Student: The target is a MerR-like DNA binding protein from Streptomyces: MTAGPSAEQRTDDPIPALIAAAFDSTRRYPEHERFVEIDKLLREEIERLQIIARRMADRTPHRSYDWYRLVNAVDRADDACGFQLGTTLQAALQVSELARRVAELRQVTAP

The starting minibinder is: SDEEAFRLVIEMQHRFEDNEDRDEFEREARRIAERFPDNPRVIYIVASQFRDHFGDNDEVADWFRRARR

Structure prediction before any mutation:
Amino acid sequence: MTAGPSAEQRTDDPIPALIAAAFDSTRRYPEHERFVEIDKLLREEIERLQIIARRMADRTPHRSYDWYRLVNAVDRADDACGFQLGTTLQAALQVSELARRVAELRQVTAP
Amino acid sequence: SDEEAFRLVIEMQHRFEDNEDRDEFEREARRIAERFPDNPRVIYIVASQFRDHFGDNDEVADWFRRARR
């Protein structure tokens, strides 16, 4: 390990910061417009990852451990997306839940 | 009230972010779900967080069935 190995990790991946913003919203309640933006971005990422996860599941032996991990993550994200943003406290809980589903989808679709 | 329910769930989320005392989390989750049995949003969030920490089981399935009513 060289000194500062991840110091240059200026990635084009905005998702970790988005997830962090969602969880931070339960402590620093942003303006409603910010909740709407976080909600929109999380839902967009869920849709993208679900496409990937479903394609991976199609290539995975049915009813295997890996197949269930993929299908369950897709289904759980669908469930979470069924709730509206709501008021400030409800909005914070909603974006936190969507962020957890994005994290789960990223985990199951990781190489 | 609905606001009180959401506040309690946020407090539970913070309390248990990295503290995985299952018995304590389970007791708090049940307390909230029993106190607000007719709030499907609250029941769903509690069930989803419990599942994230401890996996699926018959109790979690029952909580989700209640949330769908």

Tutor: All structures and binding effects here are computed rather than measured, so they may be mistaken.

Student: The first round is E17W, in the binder's first helix, where E17 forms a salt bridge with the target's R27. What happens?

Tutor: Predicted binding is about the same. W17 gives up the bridge and rests against the target's F23, so an aromatic contact may substitute for the charge pair, or neither may matter much. The starting design remains the incumbent, our best so far.

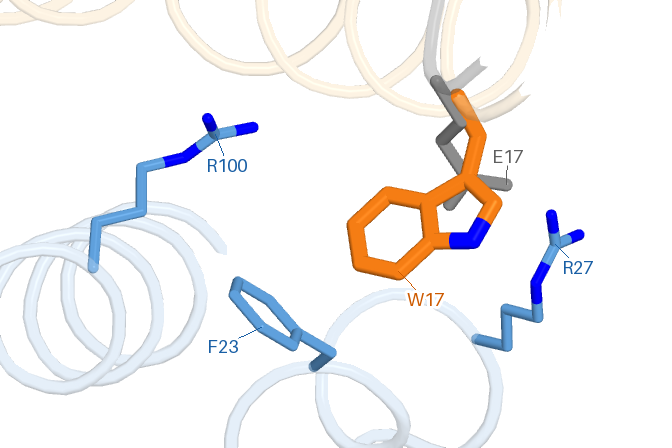
E17W near target F23, R27 and R100, with the old side chain gray, the new one orange and target residues blue. In every panel, a dashed line is a polar contact in that particular model; a bond that most other predictions lack is treated as absent in the text.

Student: In the binder's third helix, S48 hydrogen bonds to the target's E97 and R101. What about S48E?

Tutor: It is expected to hurt badly. E48 makes a salt bridge with R101 but presses its negative charge against E97, and the binder's Y44 loses its contact with target A80 and its hydrogen bond to E97. A small, neutral hydroxyl can serve both charged partners, whereas glutamate probably crowds and repels one.

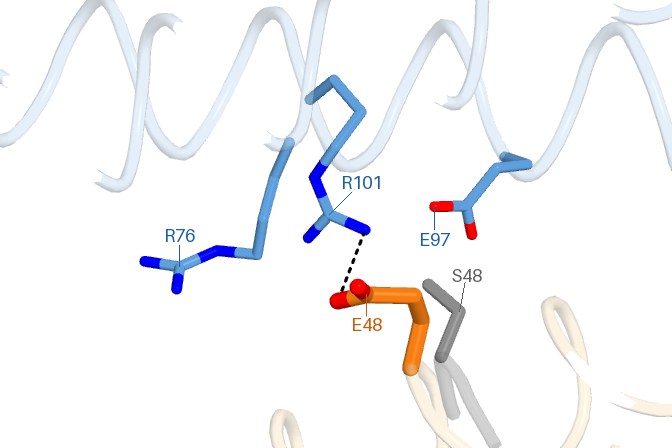
S48E with target R76, E97 and R101.

Student: One turn along, R51 lies against the target's R76, near the positive charges of both R76 and R101. How does R51M fare?

Tutor: It is a poorer predicted binder. M51 still touches R76 and removes the like-charge pairing, but the binder's D52 loses its salt bridge to R101. Arginine may help organize this charged patch, though the contacts don't settle why it is preferred.

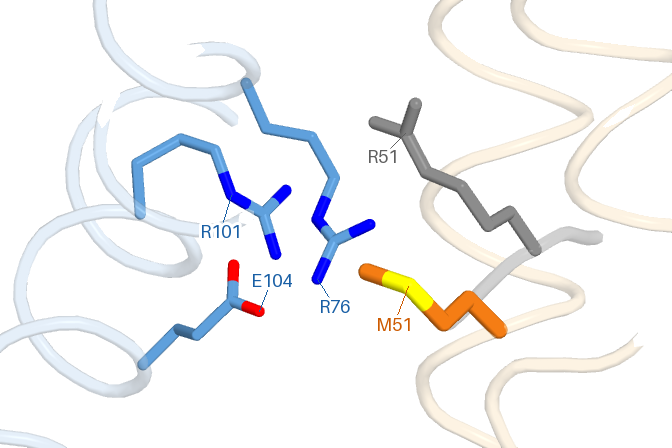
R51M beside target R76, R101 and E104.

Student: Back at E17, with its bridge to target R27, what does E17M do?

Tutor: No real change is expected. M17 only grazes the target's F23, so the bridge seems dispensable even with little to replace it.

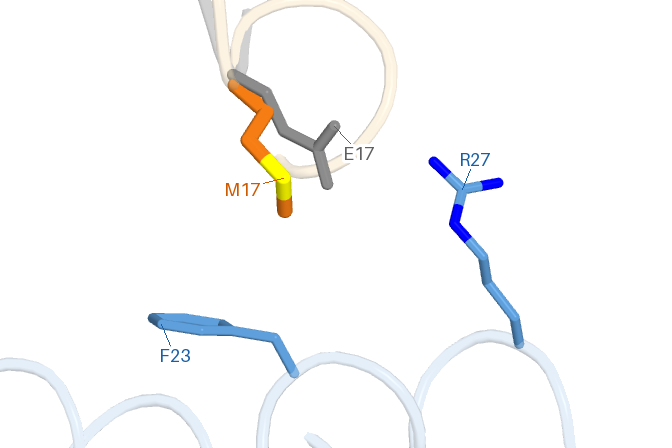
E17M with target F23 and R27.

Student: Next come E17N and D56N together. E17 pairs with target R27, and D56, in a binder loop, with target R76.

Tutor: Predicted binding holds level. N17 has no lasting contact with the target, and N56 just brushes R76. Exposed salt bridges often contribute little because water competes for the charges, which may apply to both. The starting design is still the incumbent.

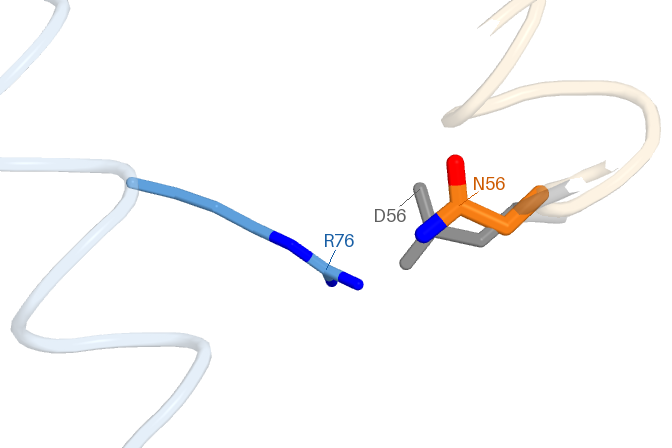
D56N beside target R76.

Student: Q13, in the first helix, hydrogen bonds to the target's S96. And Q13E?

Tutor: It is expected neither to help nor to hurt. E13 trades that bond for a salt bridge with the target's R100, apparently an even exchange, and the swap is not kept.

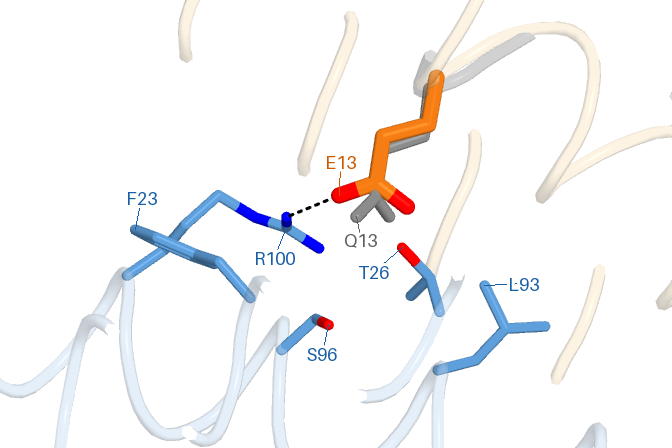
Q13E among target F23, T26, L93, S96 and R100.

Student: I45, in the third helix, sits against the target's E97. What comes of I45Y?

Tutor: This gives a better predicted binder. Y45 spreads across the target's L93, Q94 and E97 and hydrogen bonds to Q94, while the binder's Q13 picks up a hydrogen bond to R100. The ring probably covers more of this partly greasy, partly polar helix face than isoleucine can. I45Y joins the incumbent.

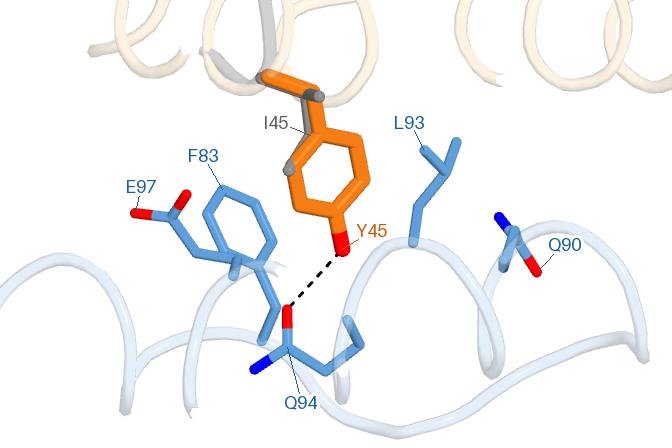
I45Y with target F83, Q90, L93, Q94 and E97.

Student: With Y45 now covering those three residues, what does Y45V do?

Tutor: Valine is expected to hurt. It hardly reaches L93 and leaves Q94 and E97 behind, suggesting that this position needs reach and that being hydrophobic is not enough.

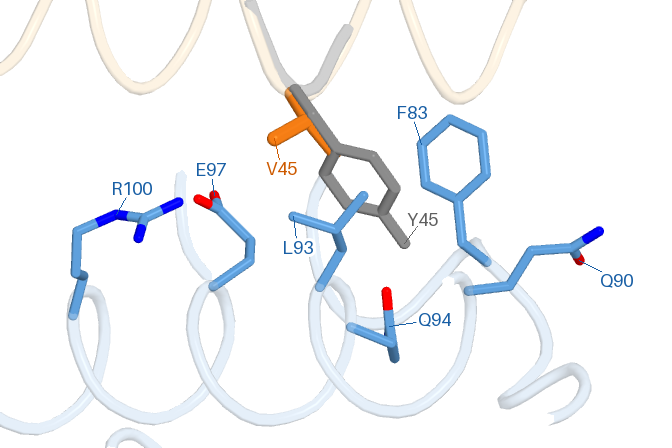
Y45V with target F83, Q90, L93, Q94, E97 and R100.

Student: The next round combines Y44L and Y45Q. Y45 is as before, while Y44 touches the target's D79, F83 and E97 and hydrogen bonds to E97 and the A80 backbone.

Tutor: The pair makes a much poorer predicted binder. L44 retains only F83, and Q45 only L93. Removing both rings likely strips away much of the interface's snug surface, but we can't divide the blame between the swaps.

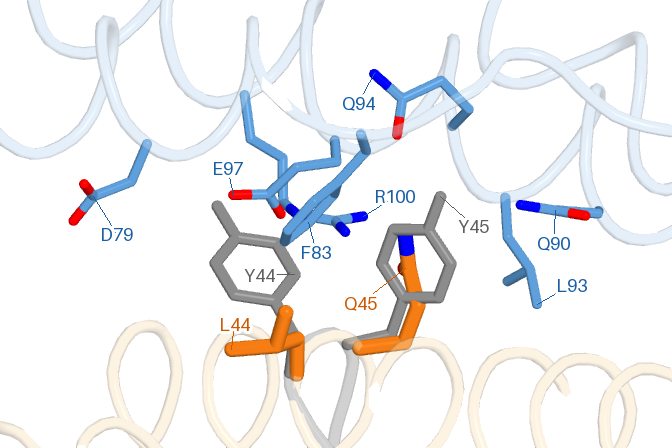
Y44L and Y45Q with target D79, F83, Q90, L93, Q94, E97 and R100.

Student: What about R41N with D52E, both in the third helix? In the incumbent, R41 lies on target F83 and Q90 and hydrogen bonds to the backbone of Q84 and L85. D52 bridges to R100 and R101, near the acidic E97 and E104.

Tutor: Together they are expected to hurt. N41 touches only F83, apparently too short to reach the loop backbone. E52 keeps the R101 bridge but merely rests on R100, and the binder's Q13 and Q49 lose R100 too. Either swap could be responsible.

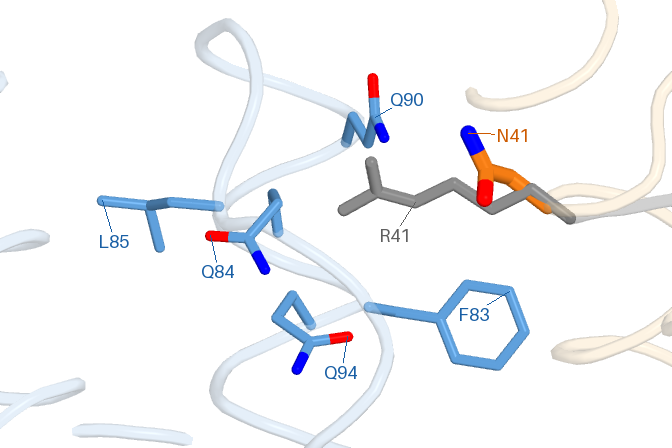
R41N with target F83, Q84, L85, Q90 and Q94.

Student: How does Y45H compare, given tyrosine's contacts with target L93, Q94 and E97?

Tutor: The two are about equal as predicted binders. H45 covers L93 and E97 without bonding to Q94, which suggests that a flat ring spanning those two matters more than the hydrogen bond. The incumbent keeps Y45.

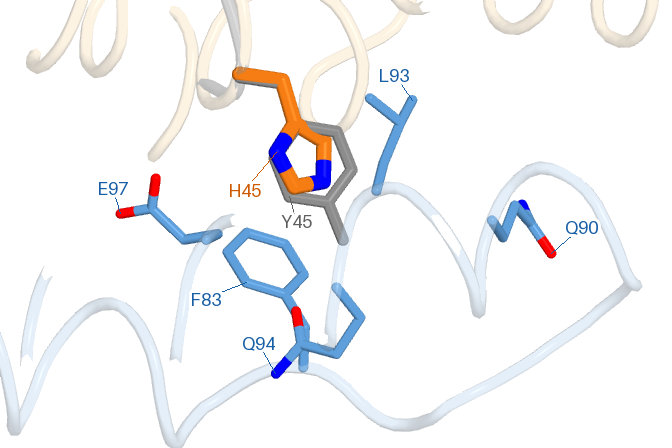
Y45H with target F83, Q90, L93, Q94 and E97.

Student: Now Q13L and H14N, in the first helix. Q13 hydrogen bonds to target R100, while H14 touches T26 and R27 and hydrogen bonds to T26.

Tutor: This combination is expected to help. L13 only skims T26, S96 and R100, but N14 hydrogen bonds to both the side chain and backbone of T26, and its own backbone bonds to R27. The binder's I10 also gains contact with T26, and its D18 a salt bridge with R27. The compact amide may let the helix settle closer, although neither swap is tested alone. Both enter the incumbent.

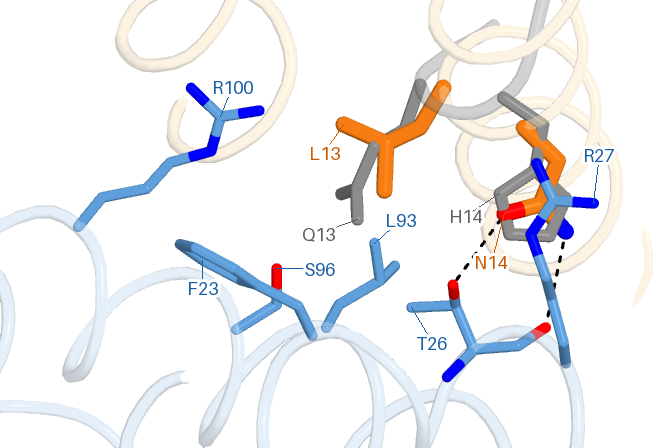
Q13L and H14N with target F23, T26, R27, L93, S96 and R100.

Student: R41 still holds target F83, Q90 and the backbone of Q84 and L85. What about R41Q on its own?

Tutor: A poorer predicted binder results. Q41 keeps F83, Q90 and the Q84 bond and adds a hydrogen bond to Q90, but misses L85. The recently gained I10 and D18 contacts also disappear. Arginine's length and multiple hydrogen bond donors probably suit this loop better, consistent with the round containing R41N.

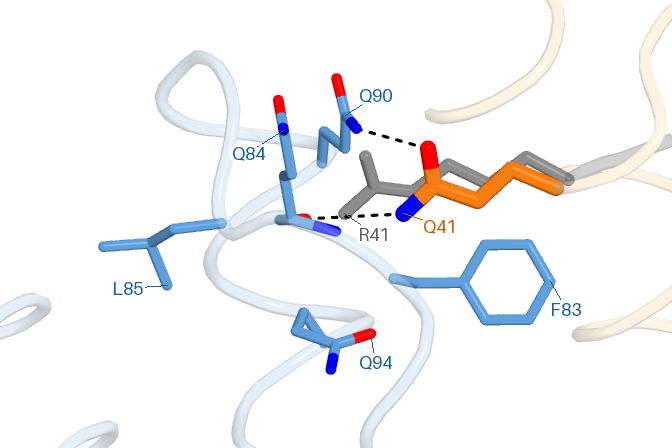
R41Q with target F83, Q84, L85, Q90 and Q94.

Student: Then E17L with Y44F. E17 bridges to target R27, and Y44 lies on D79, A80, F83 and E97, hydrogen bonding to E97 and the A80 backbone.

Tutor: Expected binding is essentially unchanged, and the incumbent stays. L17 scarcely meets R27, while F44 keeps all four neighbors without either hydrogen bond. Since position 17 has been so tolerant, I infer that the ring does most of the work at 44.

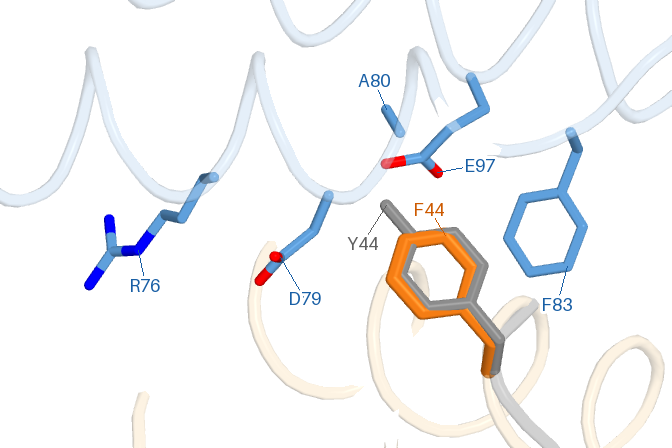
Y44F with target R76, D79, A80, F83 and E97.

Student: N14 has its cluster of hydrogen bonds with target T26 and R27. What does N14Y do?

Tutor: The swap is expected to hurt. Y14 bonds to the backbone of both residues but not to the T26 side chain, and the binder again loses I10's contact with T26 and D18's bridge to R27. A bulky ring may keep the helix from sitting close, which would also fit the earlier histidine.

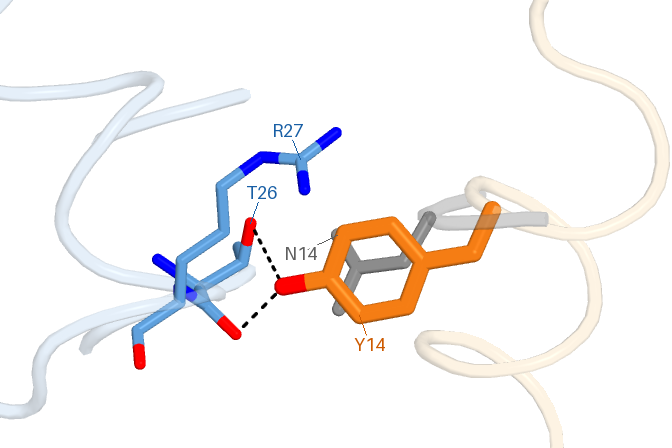
N14Y beside target T26 and R27.

Student: What about F6L plus R51Y? F6, in the first helix, rests on target Q90 and L93, and R51 lies against R76, near R101.

Tutor: That design is a far poorer predicted binder. L6 keeps both partners and adds L89, and Y51 touches R76 and hydrogen bonds to E104. Elsewhere, binder E3 loses a hydrogen bond to T87, and those I10 and D18 contacts go. The contacts don't readily explain so large a drop. R51M also hurts in the predictions, so losing arginine is a suspect, but F6L may contribute.

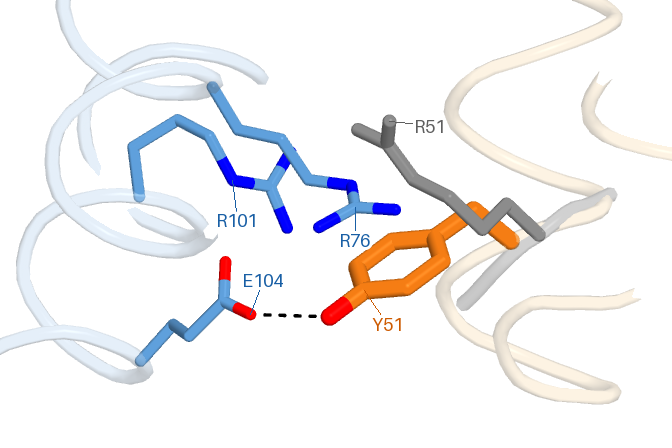
R51Y with target R76, R101 and E104.

Student: I10, in the first helix, nestles against the target's T26, L89 and L93. How does I10H fare?

Tutor: It is expected to hurt severely. H10 hydrogen bonds to Y29 and the T26 backbone but abandons both leucines, while the binder's N14 loses its bonds to T26 and E3 its bond to T87. New polar contacts apparently cannot replace a hydrophobic anchor here.

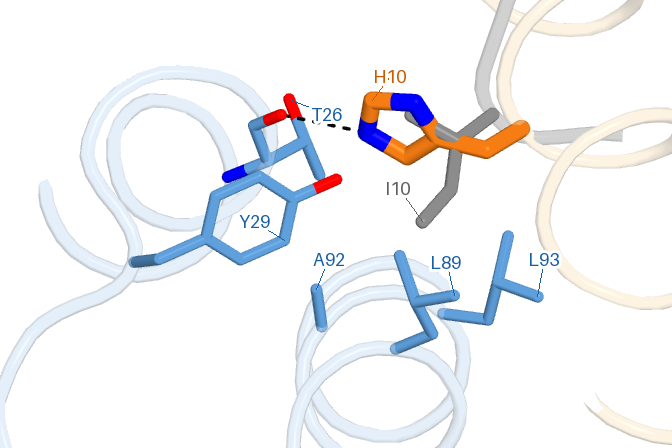
I10H with target T26, Y29, L89, A92 and L93.

Student: Which design comes out best overall?

Tutor: The one carrying I45Y, Q13L and H14N. It is a far better predicted binder than the start, with a confidently modelled interface.

Its sequence is: SDEEAFRLVIEMLNRFEDNEDRDEFEREARRIAERFPDNPRVIYYVASQFRDHFGDNDEVADWFRRARR

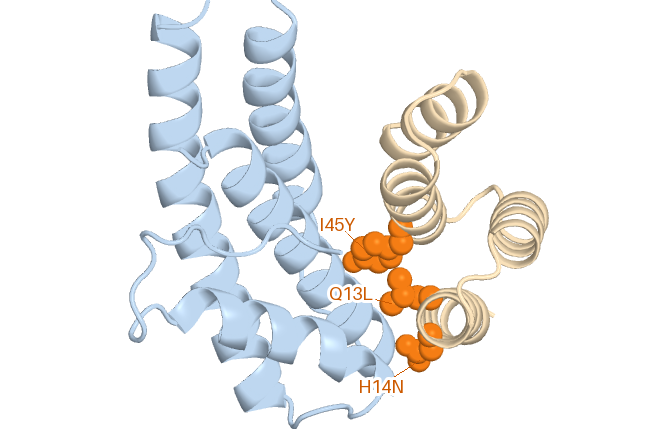
The final complex, with the target pale blue, the binder pale orange and side chains that differ from the start as orange spheres.

Student: So what does this target want from a binder?

Tutor: The predictions favor hydrophobic cover for the target's L89 and L93, anchored by binder I10, with F6 and V9 alongside on L93. They favor rings at binder positions 44 and 45, lying over target F83 and the stretch from L93 to E97, where the hydroxyls seem optional. At 14 they favor a compact amide for target T26 and R27, a gain seen together with L13, and at 41 a long arginine that reaches the loop backbone. Facing the target's charged R76, E97, R100 and R101, they favor keeping small, neutral S48 along with R51 and D52, though the evidence for D52 is not isolated.

Position 17 tolerates varied side chains, and the salt bridge at 56 looks dispensable. The swaps to avoid, by these predictions, put a polar ring at 10, a bulky one at 14, an acid at 48 or a small side chain at 45, or remove either arginine at 41 and 51.